# Nanobody variants against a bacterial DUF1858 protein

The target is a bacterial DUF1858 domain-containing protein, and the sequence used here may represent just one domain of it. The site addressed by the nanobody combines a helical surface with adjoining loop residues.

Target sequence: MTREGLIKPEMMVGDVLKEYPAVRGKVKELFGAECLQCRSNRLETILYTSWHKGLDPAQVCRELNAVLKAK

Starting nanobody: QVQLQESGGGLVQAGGSLRLSCAASGSTSSILEYGWYRQAPGKEREFVAAIYSDGSTKYRDSVKGRFTISRDNAKNTVYLQMNSLKPEDTAVYYCAALLRIRGRYYEYWGQGTQVTVSS

The predicted pose of the binder on its target:
Amino acid sequence: MTREGLIKPEMMVGDVLKEYPAVRGKVKELFGAECLQCRSNRLETILYTSWHKGLDPAQVCRELNAVLKAK
Amino acid sequence: QVQLQESGGGLVQAGGSLRLSCAASGSTSSILEYGWYRQAPGKEREFVAAIYSDGSTKYRDSVKGRFTISRDNAKNTVYLQMNSLKPEDTAVYYCAALLRIRGRYYEYWGQGTQVTVSS
């Protein structure tokens, strides 16, 4: 589980967007466009953000990492 | 360091009601938020409801108005009242908790309880 992909639940959303710009579209799809614009949301982890968007953090990470594998 | 035990599942007719309970034990003072998720056969696990540290709640659209999440902090227990049940609600229901320990977030999951809604 911890080695399934490069993007992990404990990573901050802002760090993921900076390190992996290819996932920006999927992040917008999953977390919404306002998440990309809000500074406080970018400082939260994928785990925390998934909980507050009503998503499963493990599924979110699988979808984000699938974007990276398609590249 | 947290254990979650669900109870209250079972078989119910469409239109009926069930109340799920989730008892938390262990390092419960670190629990910020509780959630309910569900997984039907052949489907991915999906969010159902959450109750946050400030008492606010969030629901999946398909259950809004029918399901109510609540908590009893004195008992370290969270509940899911499920009304107007439909066959589409048939799933294993999982209790989950979000913890914050030393600035990091962790999640813990129960083993699940089966809810079956017959037509």

On the target, L47, Y48, W51, H52 and K53 form a largely hydrophobic and aromatic helical patch. A loop through G54, L55 and D56 then leads to helical P57, Q59 and E63. Numbering is sequential along each chain and follows no antibody scheme.

All structures and binding effects described here are computed predictions, and none is an experimental measurement. Each variant is made from, and compared with, the incumbent, meaning the best design so far. Replacements are always in the binder.

## A97->I

A97->I in CDR3 leaves predicted binding about the same, and the starting design remains the incumbent. Alanine and isoleucine both only graze target W51, so the added hydrophobic bulk finds no new packing partner on the target.

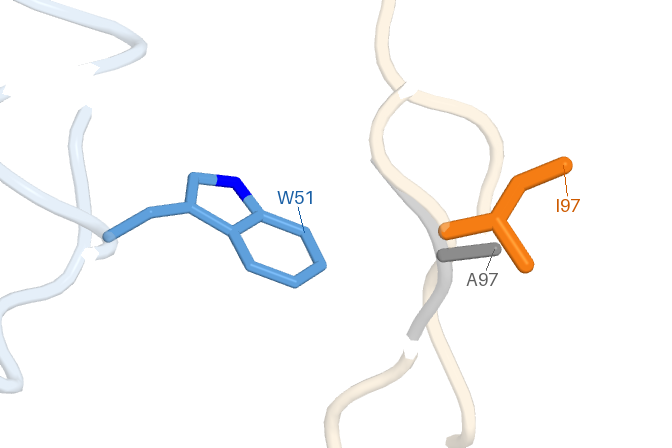
A97->I near target W51, with the old side chain in gray, the new one in orange and the target in blue. Each close-up shows one of several predicted models, with close polar atoms joined by dashes; the description keeps to bonds found in a majority of the models.

## E33->Q

In CDR1, E33->Q is expected to reduce affinity and is not kept. The glutamate rests against target W51 and hydrogen-bonds to target H52, whereas the glutamine variant cannot be placed reliably. The two side chains are similar in size, which suggests that the carboxylate's charge or its ability to accept hydrogen bonds matters.

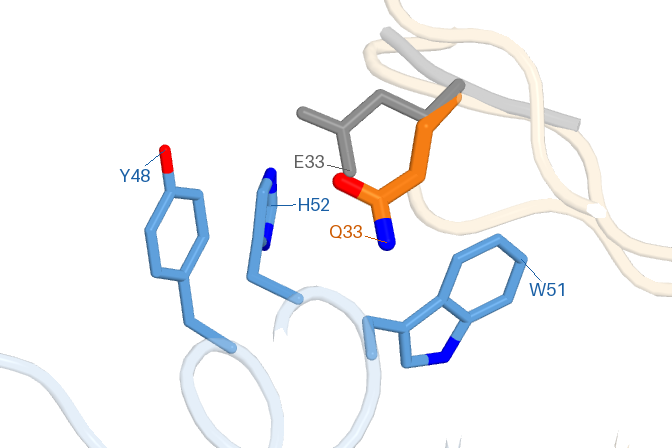
E33->Q laid onto the earlier design's pose, with target Y48, W51 and H52.

## A96->K/Y105->F

Predicted binding is much weaker with the CDR3 pair A96->K/Y105->F, and neither replacement is retained. In the incumbent, A96 lies against target W51 and Y105 against target L47 and Y48. The variant has no dependable binding geometry. A long, charged lysine may fit poorly beside the tryptophan, but the tyrosine hydroxyl is lost at the same time, so the effects cannot be separated.

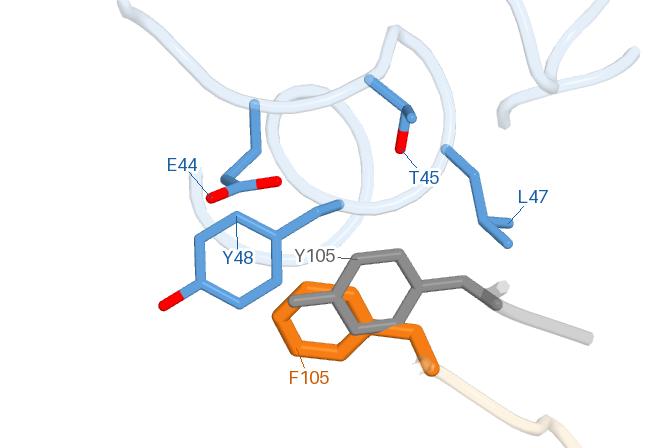
Y105->F with target E44, T45, L47 and Y48.

## E33->R/G35->A

With E33->R/G35->A in CDR1, the nanobody is far less likely to bind, by the model, and the incumbent stands. Arginine reverses the charge of the residue that contacts target W51 and H52, while alanine adds a methyl group where glycine skims W51. Either could disturb the fit, and the modelled complex is too uncertain to tell which does.

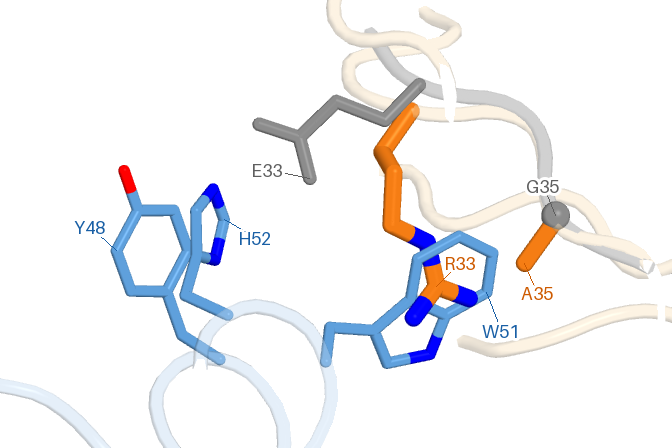
E33->R/G35->A laid onto the earlier design's pose, with target Y48, W51 and H52.

## L32->I

L32->I in CDR1 is expected to enhance affinity, and this variant becomes the incumbent. Neither side chain keeps a steady contact with the target, but the neighbouring binder residue E33 gains a hydrogen bond to target W51. The effect appears indirect: isoleucine branches closer to the backbone and may favor a loop shape that presents the glutamate better.

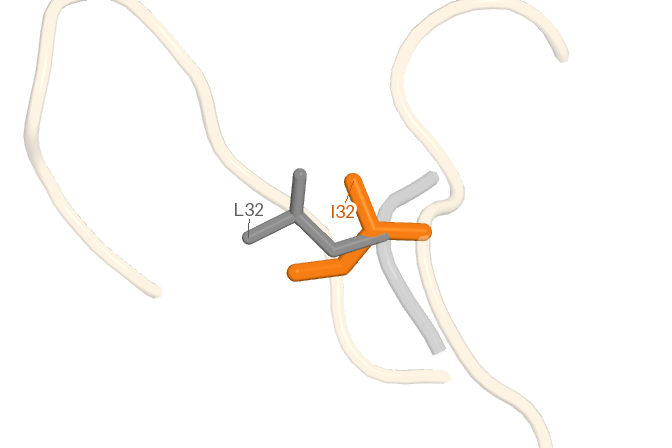
L32->I, with no target residue close enough to be drawn.

## Y34->I

The CDR1 replacement Y34->I is predicted to be very harmful and is dropped. The tyrosine has only marginal contact with target W51, yet the variant yields no trustworthy pose. Direct contacts do not explain so large an effect. An aromatic ring here may instead support the nanobody's own structure.

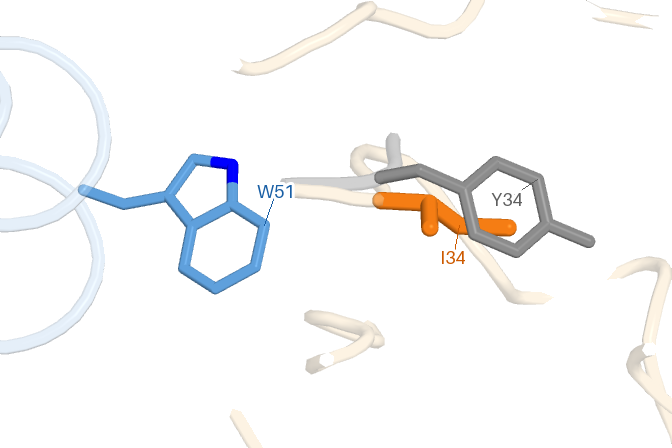
Y34->I laid onto the earlier design's pose, with target W51.

## Y105->A

The variant carrying Y105->A in CDR3 is predicted to bind far worse, so tyrosine stays. Its ring covers target L47 and Y48 in the incumbent, and with alanine the binder's placement becomes uncertain. A methyl group probably cannot reach across that hydrophobic surface.

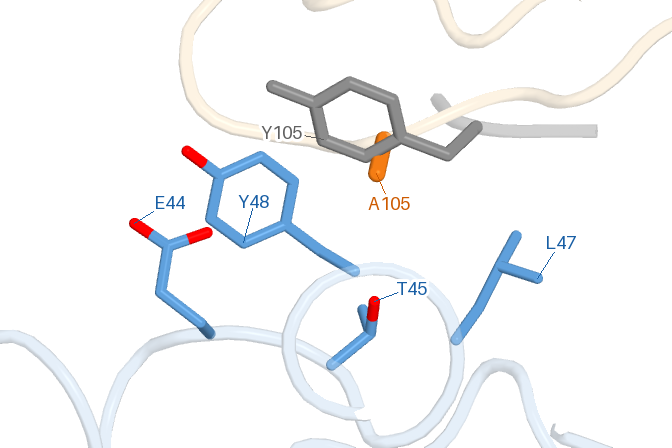
Y105->A with target E44, T45, L47 and Y48.

## G35->M

G35->M in CDR1 is expected to reduce affinity sharply and is not carried forward. Glycine sits just within reach of target W51, and the methionine variant gives no reliable complex. The absence of a side chain may be what leaves room for the target's indole ring.

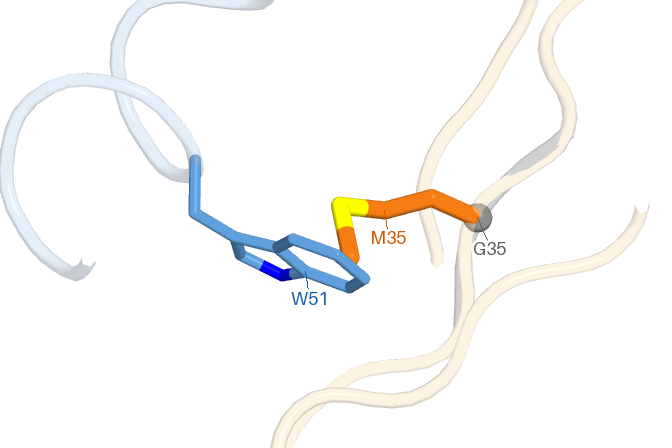
G35->M laid onto the earlier design's pose, with target W51.

## Y34->F/E107->M

Predicted binding is stronger with Y34->F/E107->M, in CDR1 and CDR3 respectively, and both replacements enter the incumbent. F34 brushes target W51 just as tyrosine does. Binder E107 lies against target L47 and P57, and methionine keeps those contacts while adding packing against W51.

A flexible, nonpolar side chain plausibly suits this patch better than a carboxylate, although this variant alone cannot divide the credit. Some contacts are lost as well: binder E44 no longer hydrogen-bonds to target Q59, binder Y52 stops packing against target W51, and binder L98 against target L47.

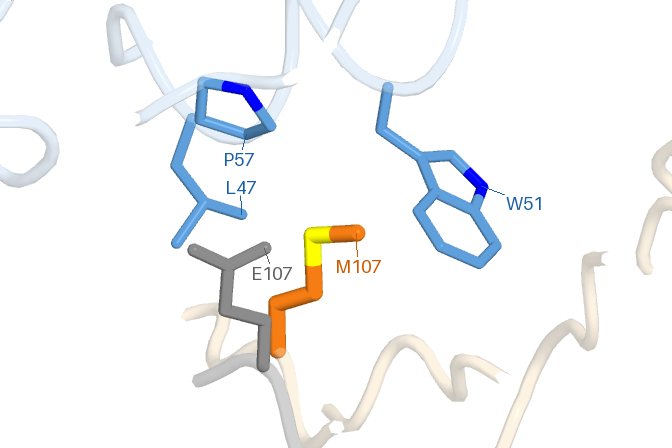
E107->M with target L47, W51 and P57.

## A96->W

By the model, A96->W in CDR3 makes the nanobody much less likely to bind, and alanine is retained. The small side chain sits directly against target W51, while the tryptophan variant cannot be positioned with confidence. Crowding is the likely cause, which would also fit the earlier variant containing lysine here.

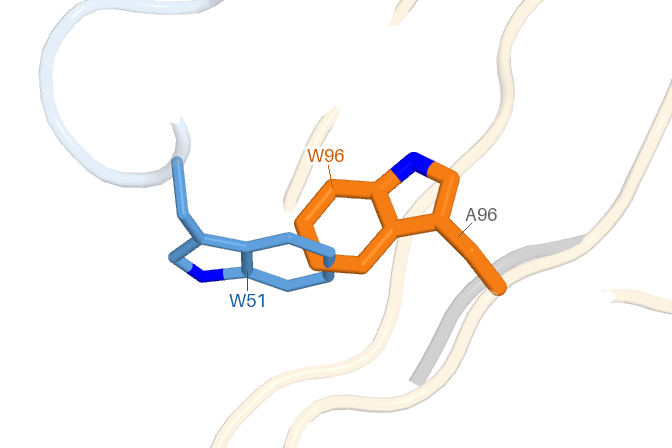
A96->W laid onto the earlier design's pose, with target W51.

## L98->I

L98->I in CDR3 is predicted to be helpful and joins the incumbent. Leucine contacts target W51, whereas isoleucine meets both Y48 and W51. Elsewhere, binder E33 gains a hydrogen bond to target Y48 and loses the one to H52. Binder Y37 and A50 now lie against W51, while binder A96 loses that contact. Because the isomers are equal in size and similarly hydrophobic, the gain probably comes from shape and a resettling around the tryptophan.

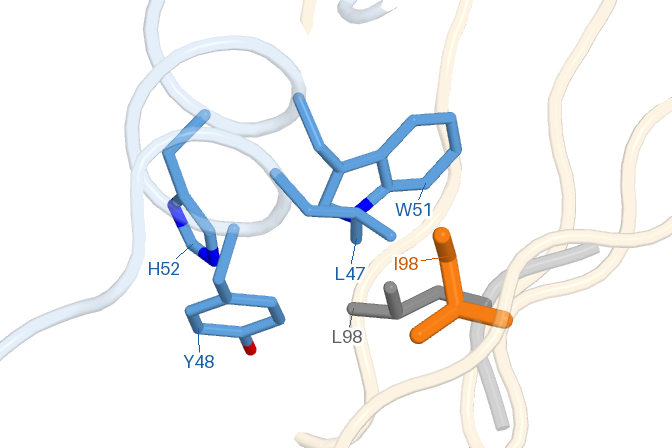
L98->I with target L47, Y48, W51 and H52.

## Y52->F

In CDR2, Y52->F is predicted to be harmless but offers no advantage, so the incumbent keeps tyrosine. Both rings lie against target W51 and H52. The hydroxyl therefore seems dispensable in this background.

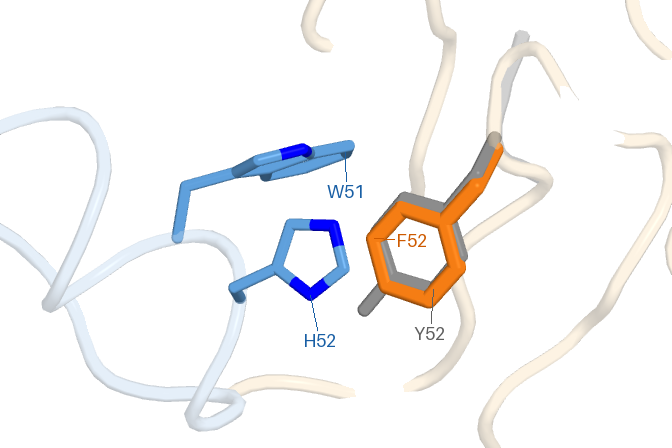
Y52->F with target W51 and H52.

## Y105->L

Predicted binding is weaker with Y105->L in CDR3, which is set aside. Leucine still contacts target Y48, as tyrosine does, so the loss is not explained by a missing partner. Together with the larger penalty for alanine, this suggests that aliphatic bulk only partly substitutes for a broad, flat ring.

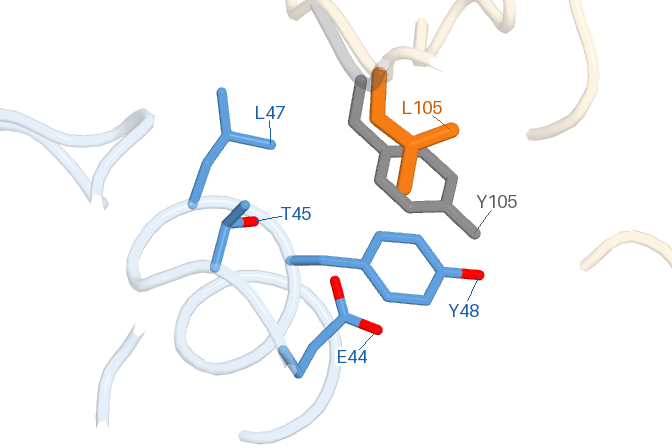
Y105->L with target E44, T45, L47 and Y48.

## K58->L

K58->L in CDR2 leaves expected affinity essentially unchanged, and lysine remains. Its contact with target G54 gives way to glancing contacts between leucine and target H52, K53 and G54. The positive charge does not appear essential, and a nonpolar side chain finds little to gain.

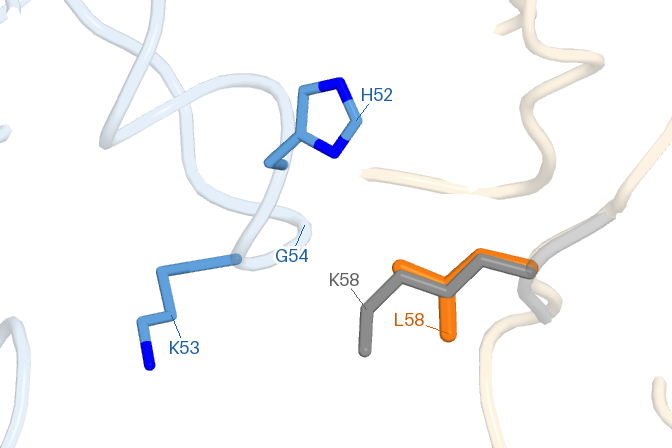
K58->L with target H52, K53 and G54.

## F34->Y

Restoring the CDR1 tyrosine with F34->Y makes no appreciable difference to predicted binding, and the incumbent keeps phenylalanine. Either ring makes only slight contact with target W51. This isolates half of Y34->F/E107->M, albeit in a later background, and points to the methionine as the source of that pair's benefit.

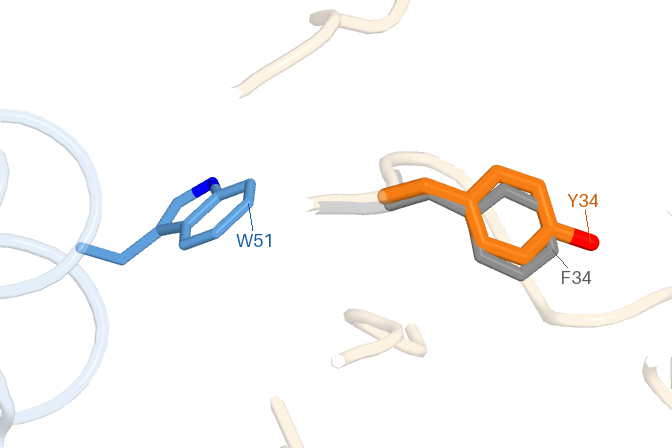
F34->Y with target W51.

## E33->D

With E33->D in CDR1, the nanobody is predicted to bind worse, so glutamate stays. Aspartate preserves both the packing and the hydrogen bond with target W51 but loses the hydrogen bond to target Y48. It has the same charge on a shorter side chain, so reach seems to matter too.

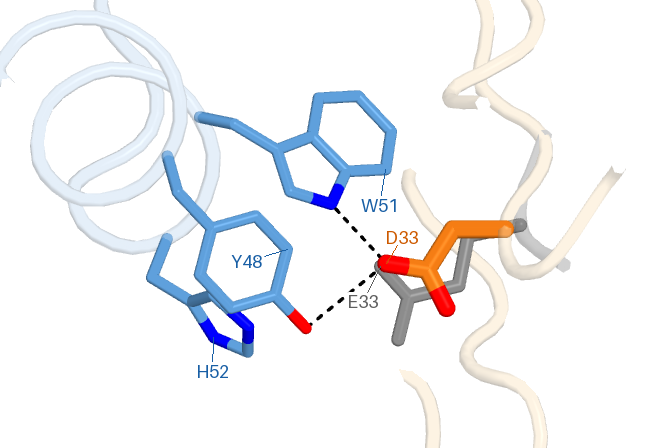
E33->D with target Y48, W51 and H52.

## G35->N

The CDR1 replacement G35->N is predicted to be strongly harmful and is discarded. Glycine's light contact with target W51 gives way to a complex with no well-defined arrangement. Polar asparagine thus fares like nonpolar methionine, suggesting a limit on space or backbone geometry that is independent of polarity.

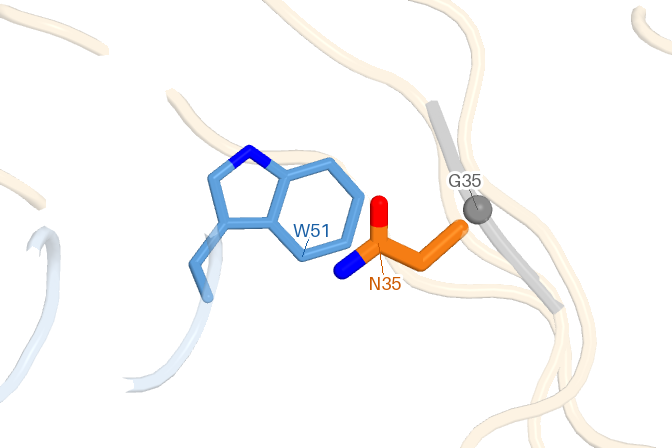
G35->N laid onto the earlier design's pose, with target W51.

## K58->H/I98->L

K58->H/I98->L, spanning CDR2 and CDR3, is expected to reduce affinity, and the incumbent is unchanged. Histidine has no persistent target contact where lysine meets G54, and leucine keeps target W51 but loses Y48. Binder E33 trades its hydrogen bond to target Y48 for one to H52. Binder Y37 and A50 lose their packing against W51, while binder A96 regains it.

These shifts undo the rearrangement seen with L98->I, making leucine a likely contributor. Histidine is not tested alone, so its share is unknown.

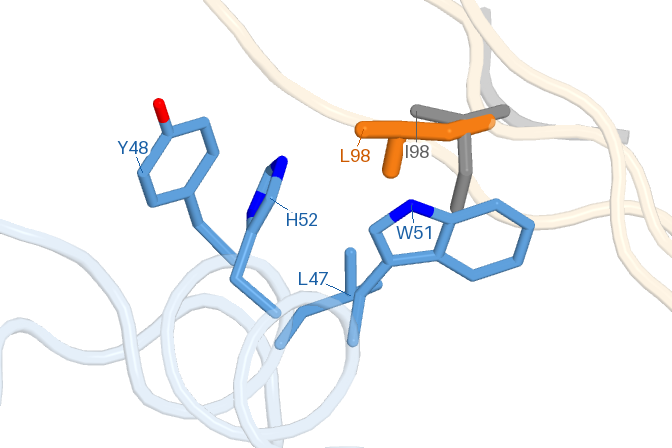
I98->L with target L47, Y48, W51 and H52.

## L32->I/Y34->F/L98->I/E107->M

The best-ranked design of the series carries L32->I/Y34->F/L98->I/E107->M. It is predicted to bind far better than the starting nanobody, with moderate confidence in the modelled interface.

Final nanobody: QVQLQESGGGLVQAGGSLRLSCAASGSTSSIIEFGWYRQAPGKEREFVAAIYSDGSTKYRDSVKGRFTISRDNAKNTVYLQMNSLKPEDTAVYYCAAILRIRGRYYMYWGQGTQVTVSS

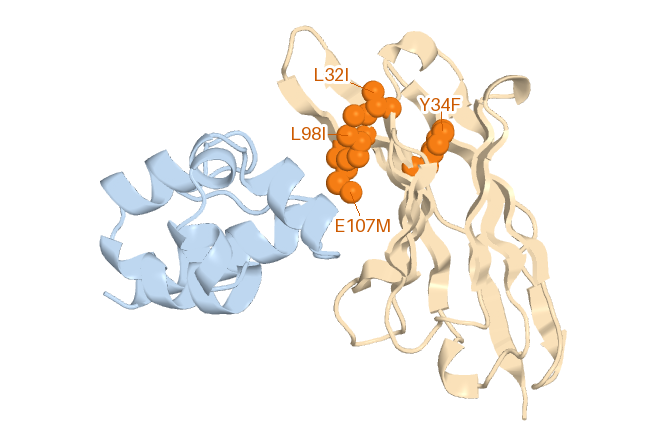
The whole final complex, with the target in pale blue, the binder in pale orange and the side chains that differ from the start as orange spheres.

## What this target wants from a binder

The predictions favor a close, mostly nonpolar fit around target W51, supplied by binder Y37, A50, Y52, I98 and M107. In CDR3, they prefer isoleucine to leucine at 98, where it also reaches target Y48, and tyrosine to leucine or alanine at 105, against the same Y48. Methionine appears preferable to glutamate at 107, between target L47, W51 and P57. The favored polar partner is glutamate at binder position 33, long enough to hydrogen-bond to both target Y48 and W51.

The framework covers the adjoining surface in the model. Binder Y37 hydrogen-bonds to the backbone of target L55, binder R45 forms a salt bridge with target D56, and binder F47 meets target G54. Binder E44 hydrogen-bonds to target Q59 but lies near the like charge of target E63. No variant tests these framework positions.

Among the binder's supporting positions, the predictions favor isoleucine at 32, an aromatic ring at 34, glycine at 35 and alanine at 96. They tolerate tyrosine or phenylalanine at 34 and 52, and lysine or leucine at 58. They argue against adding bulk at 35 or 96, removing the ring at 34 or 105, and shortening or neutralizing the glutamate at 33.